# Two helices on a response regulator: a minibinder notebook

## The starting interface

The target was a bacterial response regulator, a member of a protein family that relays signals inside the cell.

Target sequence: MPVGEEVAHAMAPRAAQELAGRRVLVVDDDIRNVFALTSALEAHGMEVLHAESGKEGIELLKRTAEIDLVLMDVMMPGLDGLDTMRIIRQLDGYQSLPIIAVTAKAMMGDRDKCLEAGATDYIAKPVNVDVLLATLWRTLPQEARLHG

The binder was a 93-residue minibinder.

Starting design: DDDDEEERRRIKEYREFLEQVMEEVVLLLEEMRRHGIDPEPPWVREALEEFREIKRDADRADTEAEYKKLAKKMFRVYRAFHRRVRAEIRRAQ

Predicted structure:
Amino acid sequence: MPVGEEVAHAMAPRAAQELAGRRVLVVDDDIRNVFALTSALEAHGMEVLHAESGKEGIELLKRTAEIDLVLMDVMMPGLDGLDTMRIIRQLDGYQSLPIIAVTAKAMMGDRDKCLEAGATDYIAKPVNVDVLLATLWRTLPQEARLHG
Amino acid sequence: DDDDEEERRRIKEYREFLEQVMEEVVLLLEEMRRHGIDPEPPWVREALEEFREIKRDADRADTEAEYKKLAKKMFRVYRAFHRRVRAEIRRAQ
């Protein structure tokens, strides 16, 4: 395998090491998406929590210490991801929590809706693992405390 | 009609997902062996029986809603198993 191809298929090793030990909450009602995301994130040393709904996600967020970042699926039945993010931003202590929206469309209007609702950044479906990891790395504070 | 064909397609996708998870279970058992951990403890046998029960239920299921529930159960059982396997591998290191 050529050296250039290895770099193109994987996030830089240094950036991947900075993800290890970080705690991520995945909010998505489609368990197939959760399985794929969890597999990719855990392969890079992250701790993954999962909620099947916005309500469950908010409950998990409140009762779980030191969640570093939320991956929020936008299109969920019931309380959708946009409304969930708005609620999270209204809670004390969560105004700066990184939230990455995961959306079916990466068009301009969808991006603006996610950011208005409180997302820190967004990722279009289908989720590319390299893009996911790069986005996580850019979004997490470099000095963020690891559960300690 | 189109709705029925769409439902049959989604059911097929869930069936493929269940098979995908079983392939990952096999890989976890192999990983345990590579780390010198014999995958015969009762908790492994109990987990494997739960996976088999889910597959038997899937053979009898007819609707997308039934398959969706089975996929969620499969994921929950897999997650618990995966976490336990990783803990045992860390302990062996």

Two binder helices, the first and the third, lay against the target. From helix 1, F17 rested on target residues I31, R32 and F35. Y14 covered R32, and E13 formed a salt bridge with it. Q20, V21 and E24 lined F35.

From helix 3, F75 reached I31, V34, F35 and H50, and Y78 sat on F35. K72 paired with the acidic E52. R79 bridged E42, hydrogen-bonded to the backbone of V48 and touched T38.

Structures and outcomes here all come from computer models; no effect described has been tested at the bench.

## R32 on one side, E42 and E52 on the other

The first mutant was E13K/Q20R/K72S. In the template, E13 paired with target R32, Q20 rested on F35, and K72 held E52 by a salt bridge while touching I31. Predicted binding was weaker, and the template stayed. K13 and R20 made only marginal contact, while S72 kept a hydrogen bond to E52. A likely factor was charge: K13 put a positive group near the positive R32.

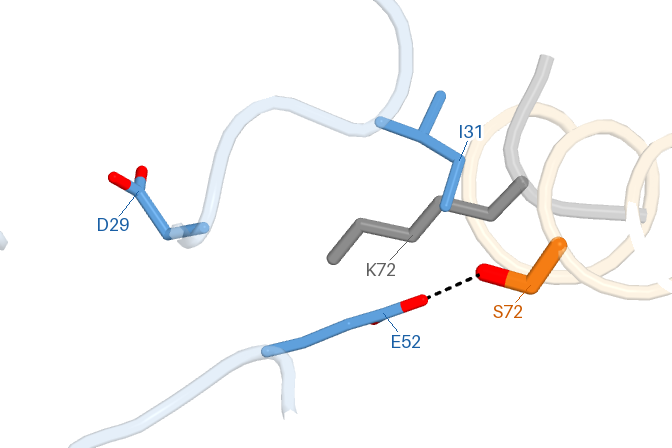
Close-up of K72S near target residues D29, I31 and E52, with the old side chain in gray, the new one in orange and the target in blue. Throughout, dashed lines are the polar contacts of just the one model drawn; the text follows the consensus of the predictions, so the two can differ.

Next came F17Y/H82Y. F17, in the middle of helix 1, covered target I31, R32 and F35; H82, late in helix 3, only grazed E42. Computed binding was essentially unchanged, so the template was kept. Y17 touched the same three residues, and Y82 settled more fully against E42. Tyrosine probably served at 17 because it is aromatic like phenylalanine.

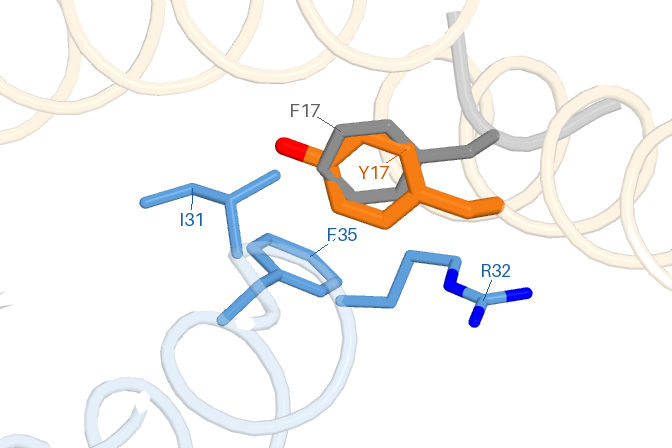
Close-up of F17Y with target residues I31, R32 and F35.

The mutant R79I/R83F changed two helix 3 residues. R79 bridged target E42, bonded to the V48 backbone and touched T38; R83 had no steady contact. Computed binding went down sharply, and the template stood. I79 kept only a slight touch on T38, and F83 grazed E42 and V48. Isoleucine has no charge to offer E42, which probably contributed to the drop.

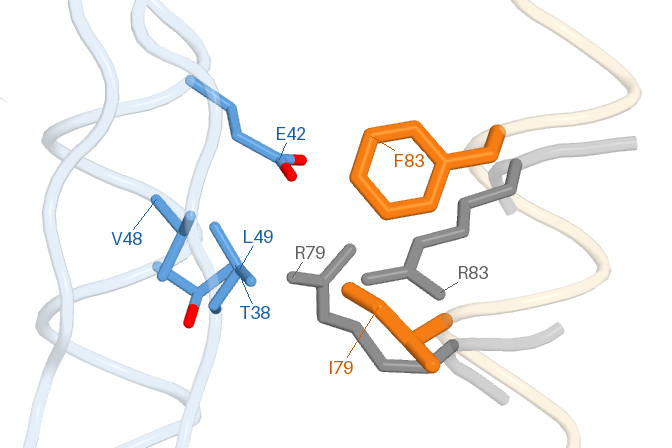
Close-up of R79I and R83F with target residues T38, E42, V48 and L49.

R10Q/E13S returned to the start of helix 1. R10 had no steady partner, and E13 held target R32 by its salt bridge. Predicted binding was stronger, and this mutant became the new template. Q10 and S13 each formed a hydrogen bond to R32. Two polar contacts may have more than replaced one charged pair, though the mutations were not tested apart.

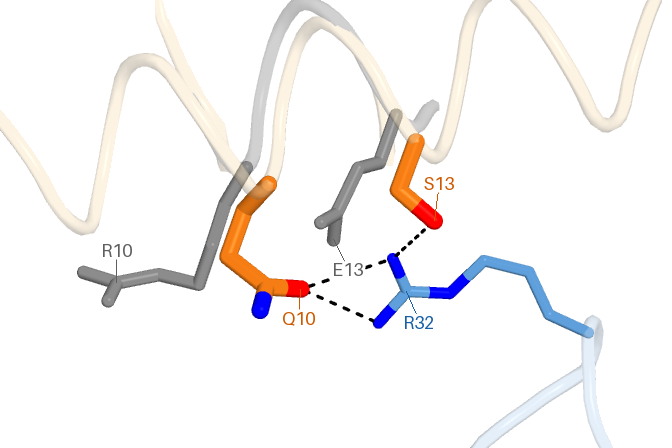
Close-up of E13S and R10Q with target residue R32.

## The I31 and F35 patch

E24K/F75R placed a positive charge on each helix. E24 lay against target F35, and F75 against I31, V34 and F35. Computed binding went down, and the template did not change. K24 still covered F35. R75 stayed on I31 and V34 and gained a hydrogen bond to T38, but lost F35. A charged side chain is probably a poor match for this largely nonpolar patch.

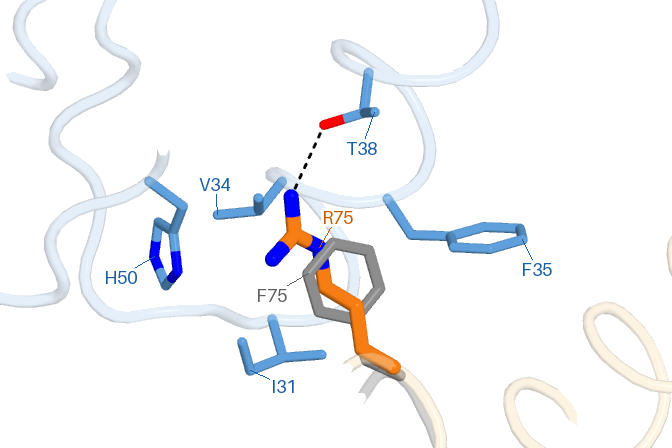
Close-up of F75R with target residues I31, V34, F35, T38 and H50.

E24S/K68S/A71D followed. E24 covered target F35, while K68 and A71, both on helix 3, brushed D29 and I31. Predicted binding was much weaker, and the template was retained. S24 remained on F35, S68 lost its slight contact, and D71 pressed against I31. An acidic group on a nonpolar isoleucine is one plausible cost, but three mutations share the result.

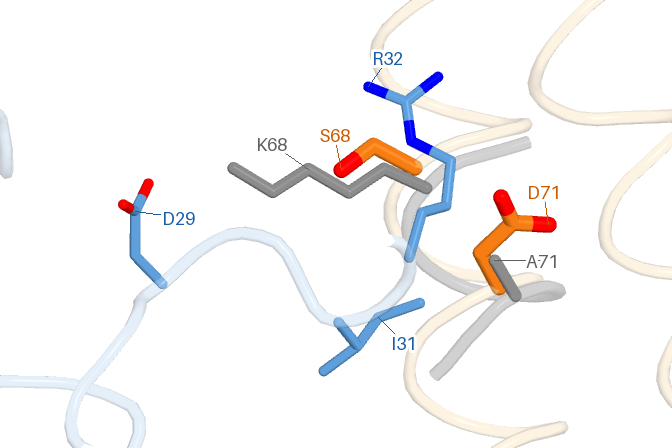
Close-up of A71D and K68S with target residues D29, I31 and R32.

Q20V/K72V/R79Y altered one marginal contact and two charged ones. Q20 grazed target F35, K72 bridged E52, and R79 bridged E42 while bonding to the V48 backbone. Computed binding fell, and the template stayed. V20 changed little. V72 only skimmed I31 and E52, and Y79 kept T38 and the V48 backbone without the salt bridge. Losing two charge pairs probably hurt.

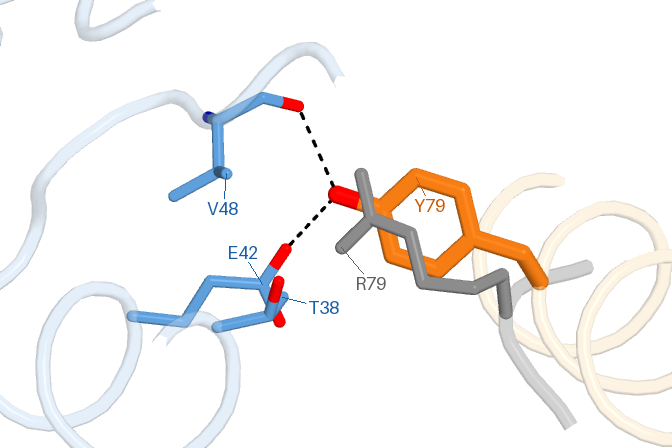
Close-up of R79Y with target residues T38, E42 and V48.

F17Y came back, now with D62S and R86A. F17 still covered target I31, R32 and F35, whereas D62, in a loop, and R86, on helix 3, had no steady contact. Predicted binding was stronger, and this mutant was carried forward as the template. Y17 touched the same residues as F17, and the other two stayed clear of the target. The contacts do not explain the gain.

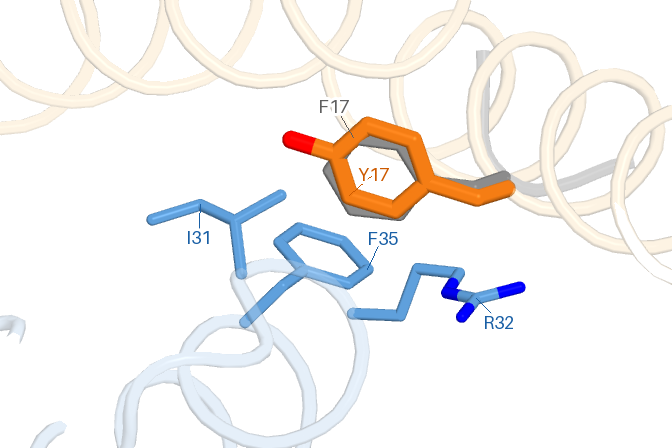
Close-up of F17Y with target residues I31, R32 and F35.

In E24V/L27Q/R79K, E24 lay on target F35 and L27 touched nothing steadily. R79 held E42, the V48 backbone and T38. Computed binding went up again, giving a new template. V24 stayed on F35, and K79 kept both the salt bridge and the backbone bond. F75 now also reached T38, and Y78 hydrogen-bonded to E42. Nonpolar valine probably suits F35 better than charged glutamate, although the mutations were not separated.

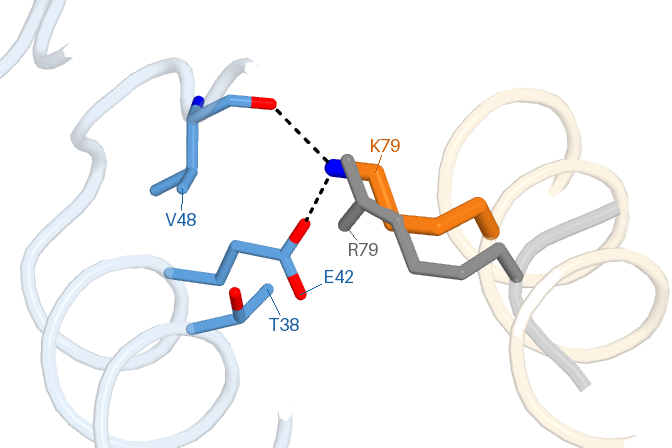
Close-up of R79K with target residues T38, E42 and V48.

## Helix 1 and helix 3 together

Q10D/Y17Q/Q20W reworked helix 1. Q10 hydrogen-bonded to target R32, Y17 covered I31, R32 and F35, and Q20 grazed F35. Predicted binding was far weaker, and the template stayed. The whole pose shifted. W20 took over I31, R32 and F35, while Q17 moved to D30 and I31 and bonded to the I31 backbone. D10 had no steady contact, and Y14 and S13 let go of R32, though E16 now bridged it. Bulky W20 may have forced the shift.

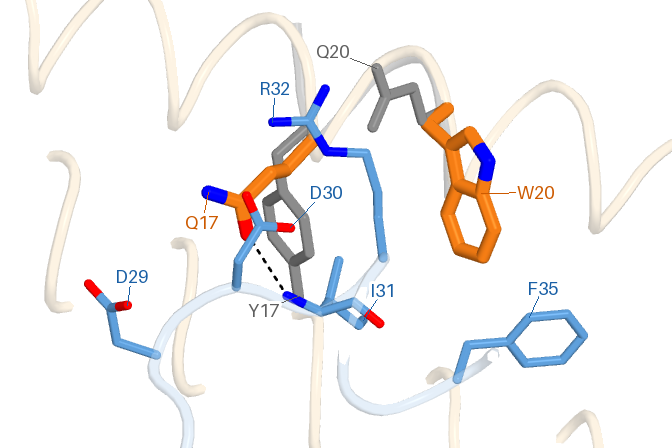
Close-up of Y17Q and Q20W, with the old binder laid onto the new pose, near target residues D29, D30, I31, R32 and F35.

A71L/K72V/Y78F changed helix 3. A71 brushed target I31, K72 bridged E52, and Y78 covered F35 and hydrogen-bonded to E42. Computed binding dropped steeply, leaving the template in place. The model gave no reliable placement, so new contacts cannot be read. Valine lacks the charge for E52 and phenylalanine the hydroxyl of Y78, so lost polar partners may have contributed.

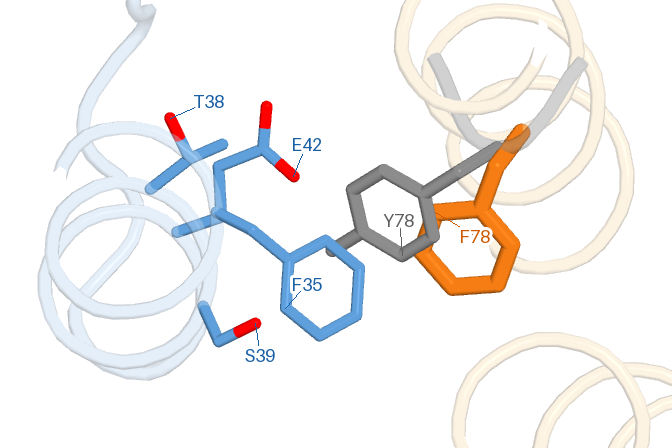
Close-up of Y78F with target residues F35, T38, S39 and E42.

S13Y/Y14L/H82K touched both helices. S13 hydrogen-bonded to target R32, Y14 lay on R32, and H82 packed against E42 with a hydrogen bond. Predicted binding was much weaker, and the template was kept. Y13 and L14 both rested on R32, and K82 formed a salt bridge with E42. Yet V24 came off F35, and Y78 lost its bond to E42. The new charge pair apparently did not make up for those losses.

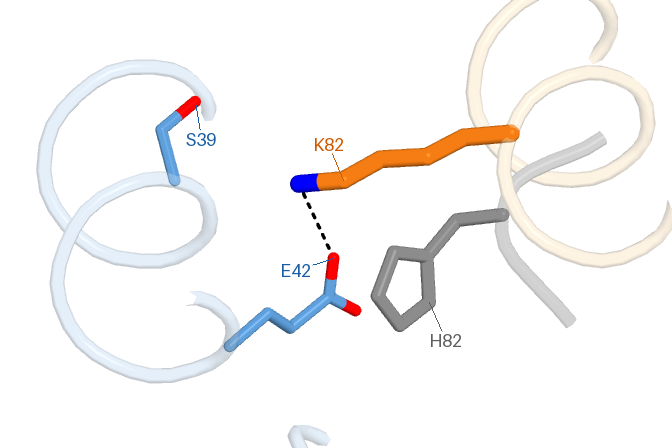
Close-up of H82K with target residues S39 and E42.

Y14E/Y17W/V24Q altered three helix 1 contacts. Y14 covered target R32, Y17 covered I31, R32 and F35, and V24 lay on F35. Computed binding went down by a large margin, and the template held. E14 and Q24 kept their neighbors, but W17 lost I31. Across the interface, Y78, K79 and H82 all lost contacts with E42. That loss of polar and charged contacts probably weighed heavily.

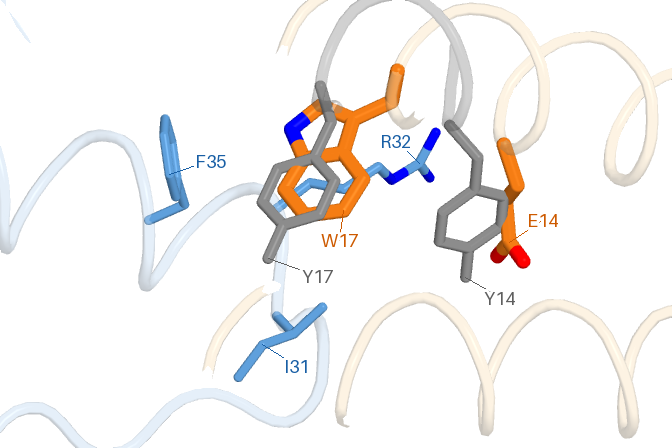
Close-up of Y17W and Y14E with target residues I31, R32 and F35.

## Y14, F75 and Q20

Y14P/F75Y/K79E struck three contact residues. Y14 lay on target R32. F75 covered I31, V34, F35, T38 and H50, and K79 bridged E42 and bonded to the V48 backbone. Predicted binding was far weaker, and the template survived. No trustworthy pose emerged, so individual contacts are unknown. E79 would bring a negative charge toward the negative E42, a probable source of repulsion.

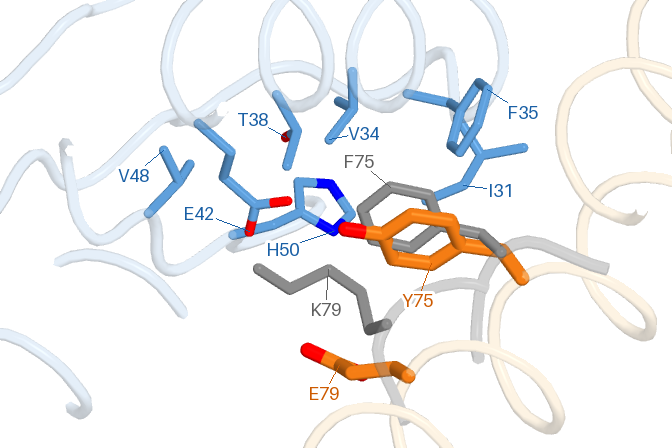
Close-up of F75Y and K79E with target residues I31, V34, F35, T38, E42, V48 and H50.

Q10M/Y14R/F75L revisited two of those positions. Q10 bonded to target R32, Y14 covered it, and F75 spanned the same five residues. Computed binding went down, and the template remained. M10 and R14 had no steady contact, and L75 kept only I31. E16 gained a salt bridge with R32, Q20 settled on F35, and K79 touched T38, but Y78 lost its bond to E42. Leucine, smaller and not aromatic, probably filled the patch less well.

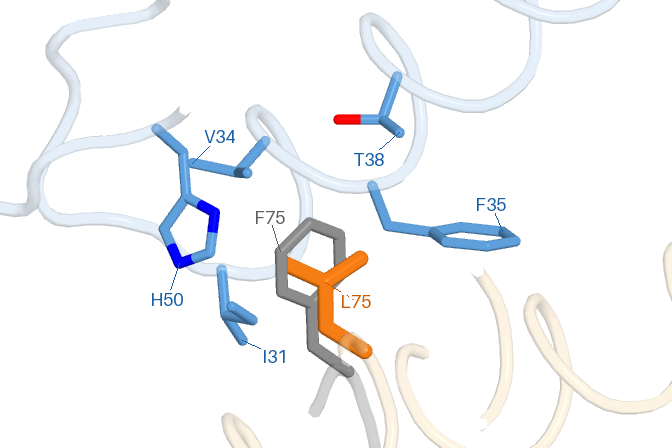
Close-up of F75L with target residues I31, V34, F35, T38 and H50.

Q20F/A71T paired two lightly placed residues: Q20 grazed target F35, and A71 brushed I31. Predicted binding was weaker, so the template was unchanged. F20 lay more fully on F35, and T71 still only brushed I31. The contacts do not account for the drop.

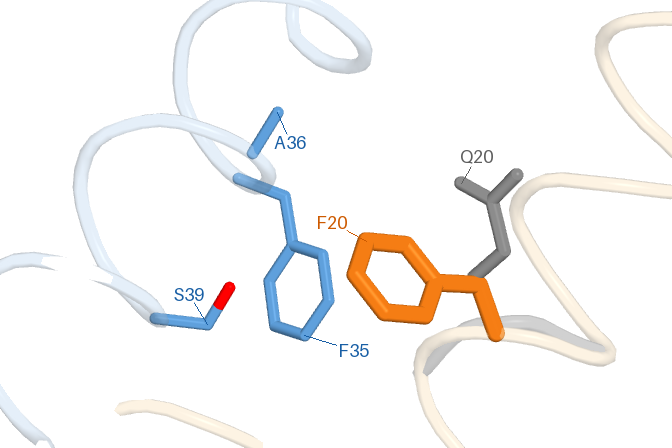
Close-up of Q20F with target residues F35, A36 and S39.

The best design overall was therefore the E24V/L27Q/R79K mutant, which also carried R10Q/E13S and F17Y/D62S/R86A. Its computed binding was far stronger than that of the starting design.

Final design: DDDDEEERRQIKSYREYLEQVMEVVVQLLEEMRRHGIDPEPPWVREALEEFREIKRDADRASTEAEYKKLAKKMFRVYKAFHRRVAAEIRRAQ

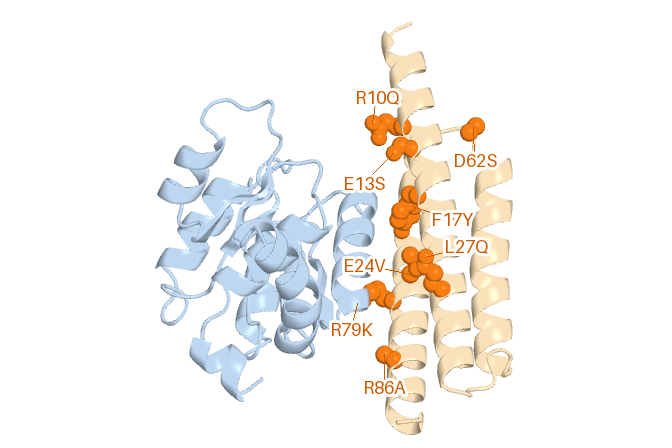
The whole final complex, with the target in pale blue, the binder in pale orange and the side chains that differ from the start as orange spheres.

## What this target wants from a binder

The predictions favor an aromatic residue at binder position 75, over target I31, V34, F35, T38 and H50. Arginine and leucine there lost contacts and accompanied weaker predicted binding; tyrosine fell too, but alongside two other mutations. At 17, phenylalanine and tyrosine both covered I31, R32 and F35. At 24, valine against F35 was in the best design, while lysine, serine and glutamine appeared only in weaker mutants.

Positive target R32 was best served by small polar residues at 10 and 13, with Y14 covering it. Lysine at 13 and arginine at 14 are best avoided, as like charges face each other.

On helix 3, the predictions favor a positive residue at 79 for E42 and the V48 backbone, and lysine at 72 for E52. Uncharged replacements at either position came with losses, as did glutamate at 79. Y78 and H82 add polar contacts to E42 that seem worth keeping.

Positions 20 and 71 are a caution: every replacement tried there came with weaker predicted binding, even when contact increased. Most mutations came in groups, so these lessons remain tentative.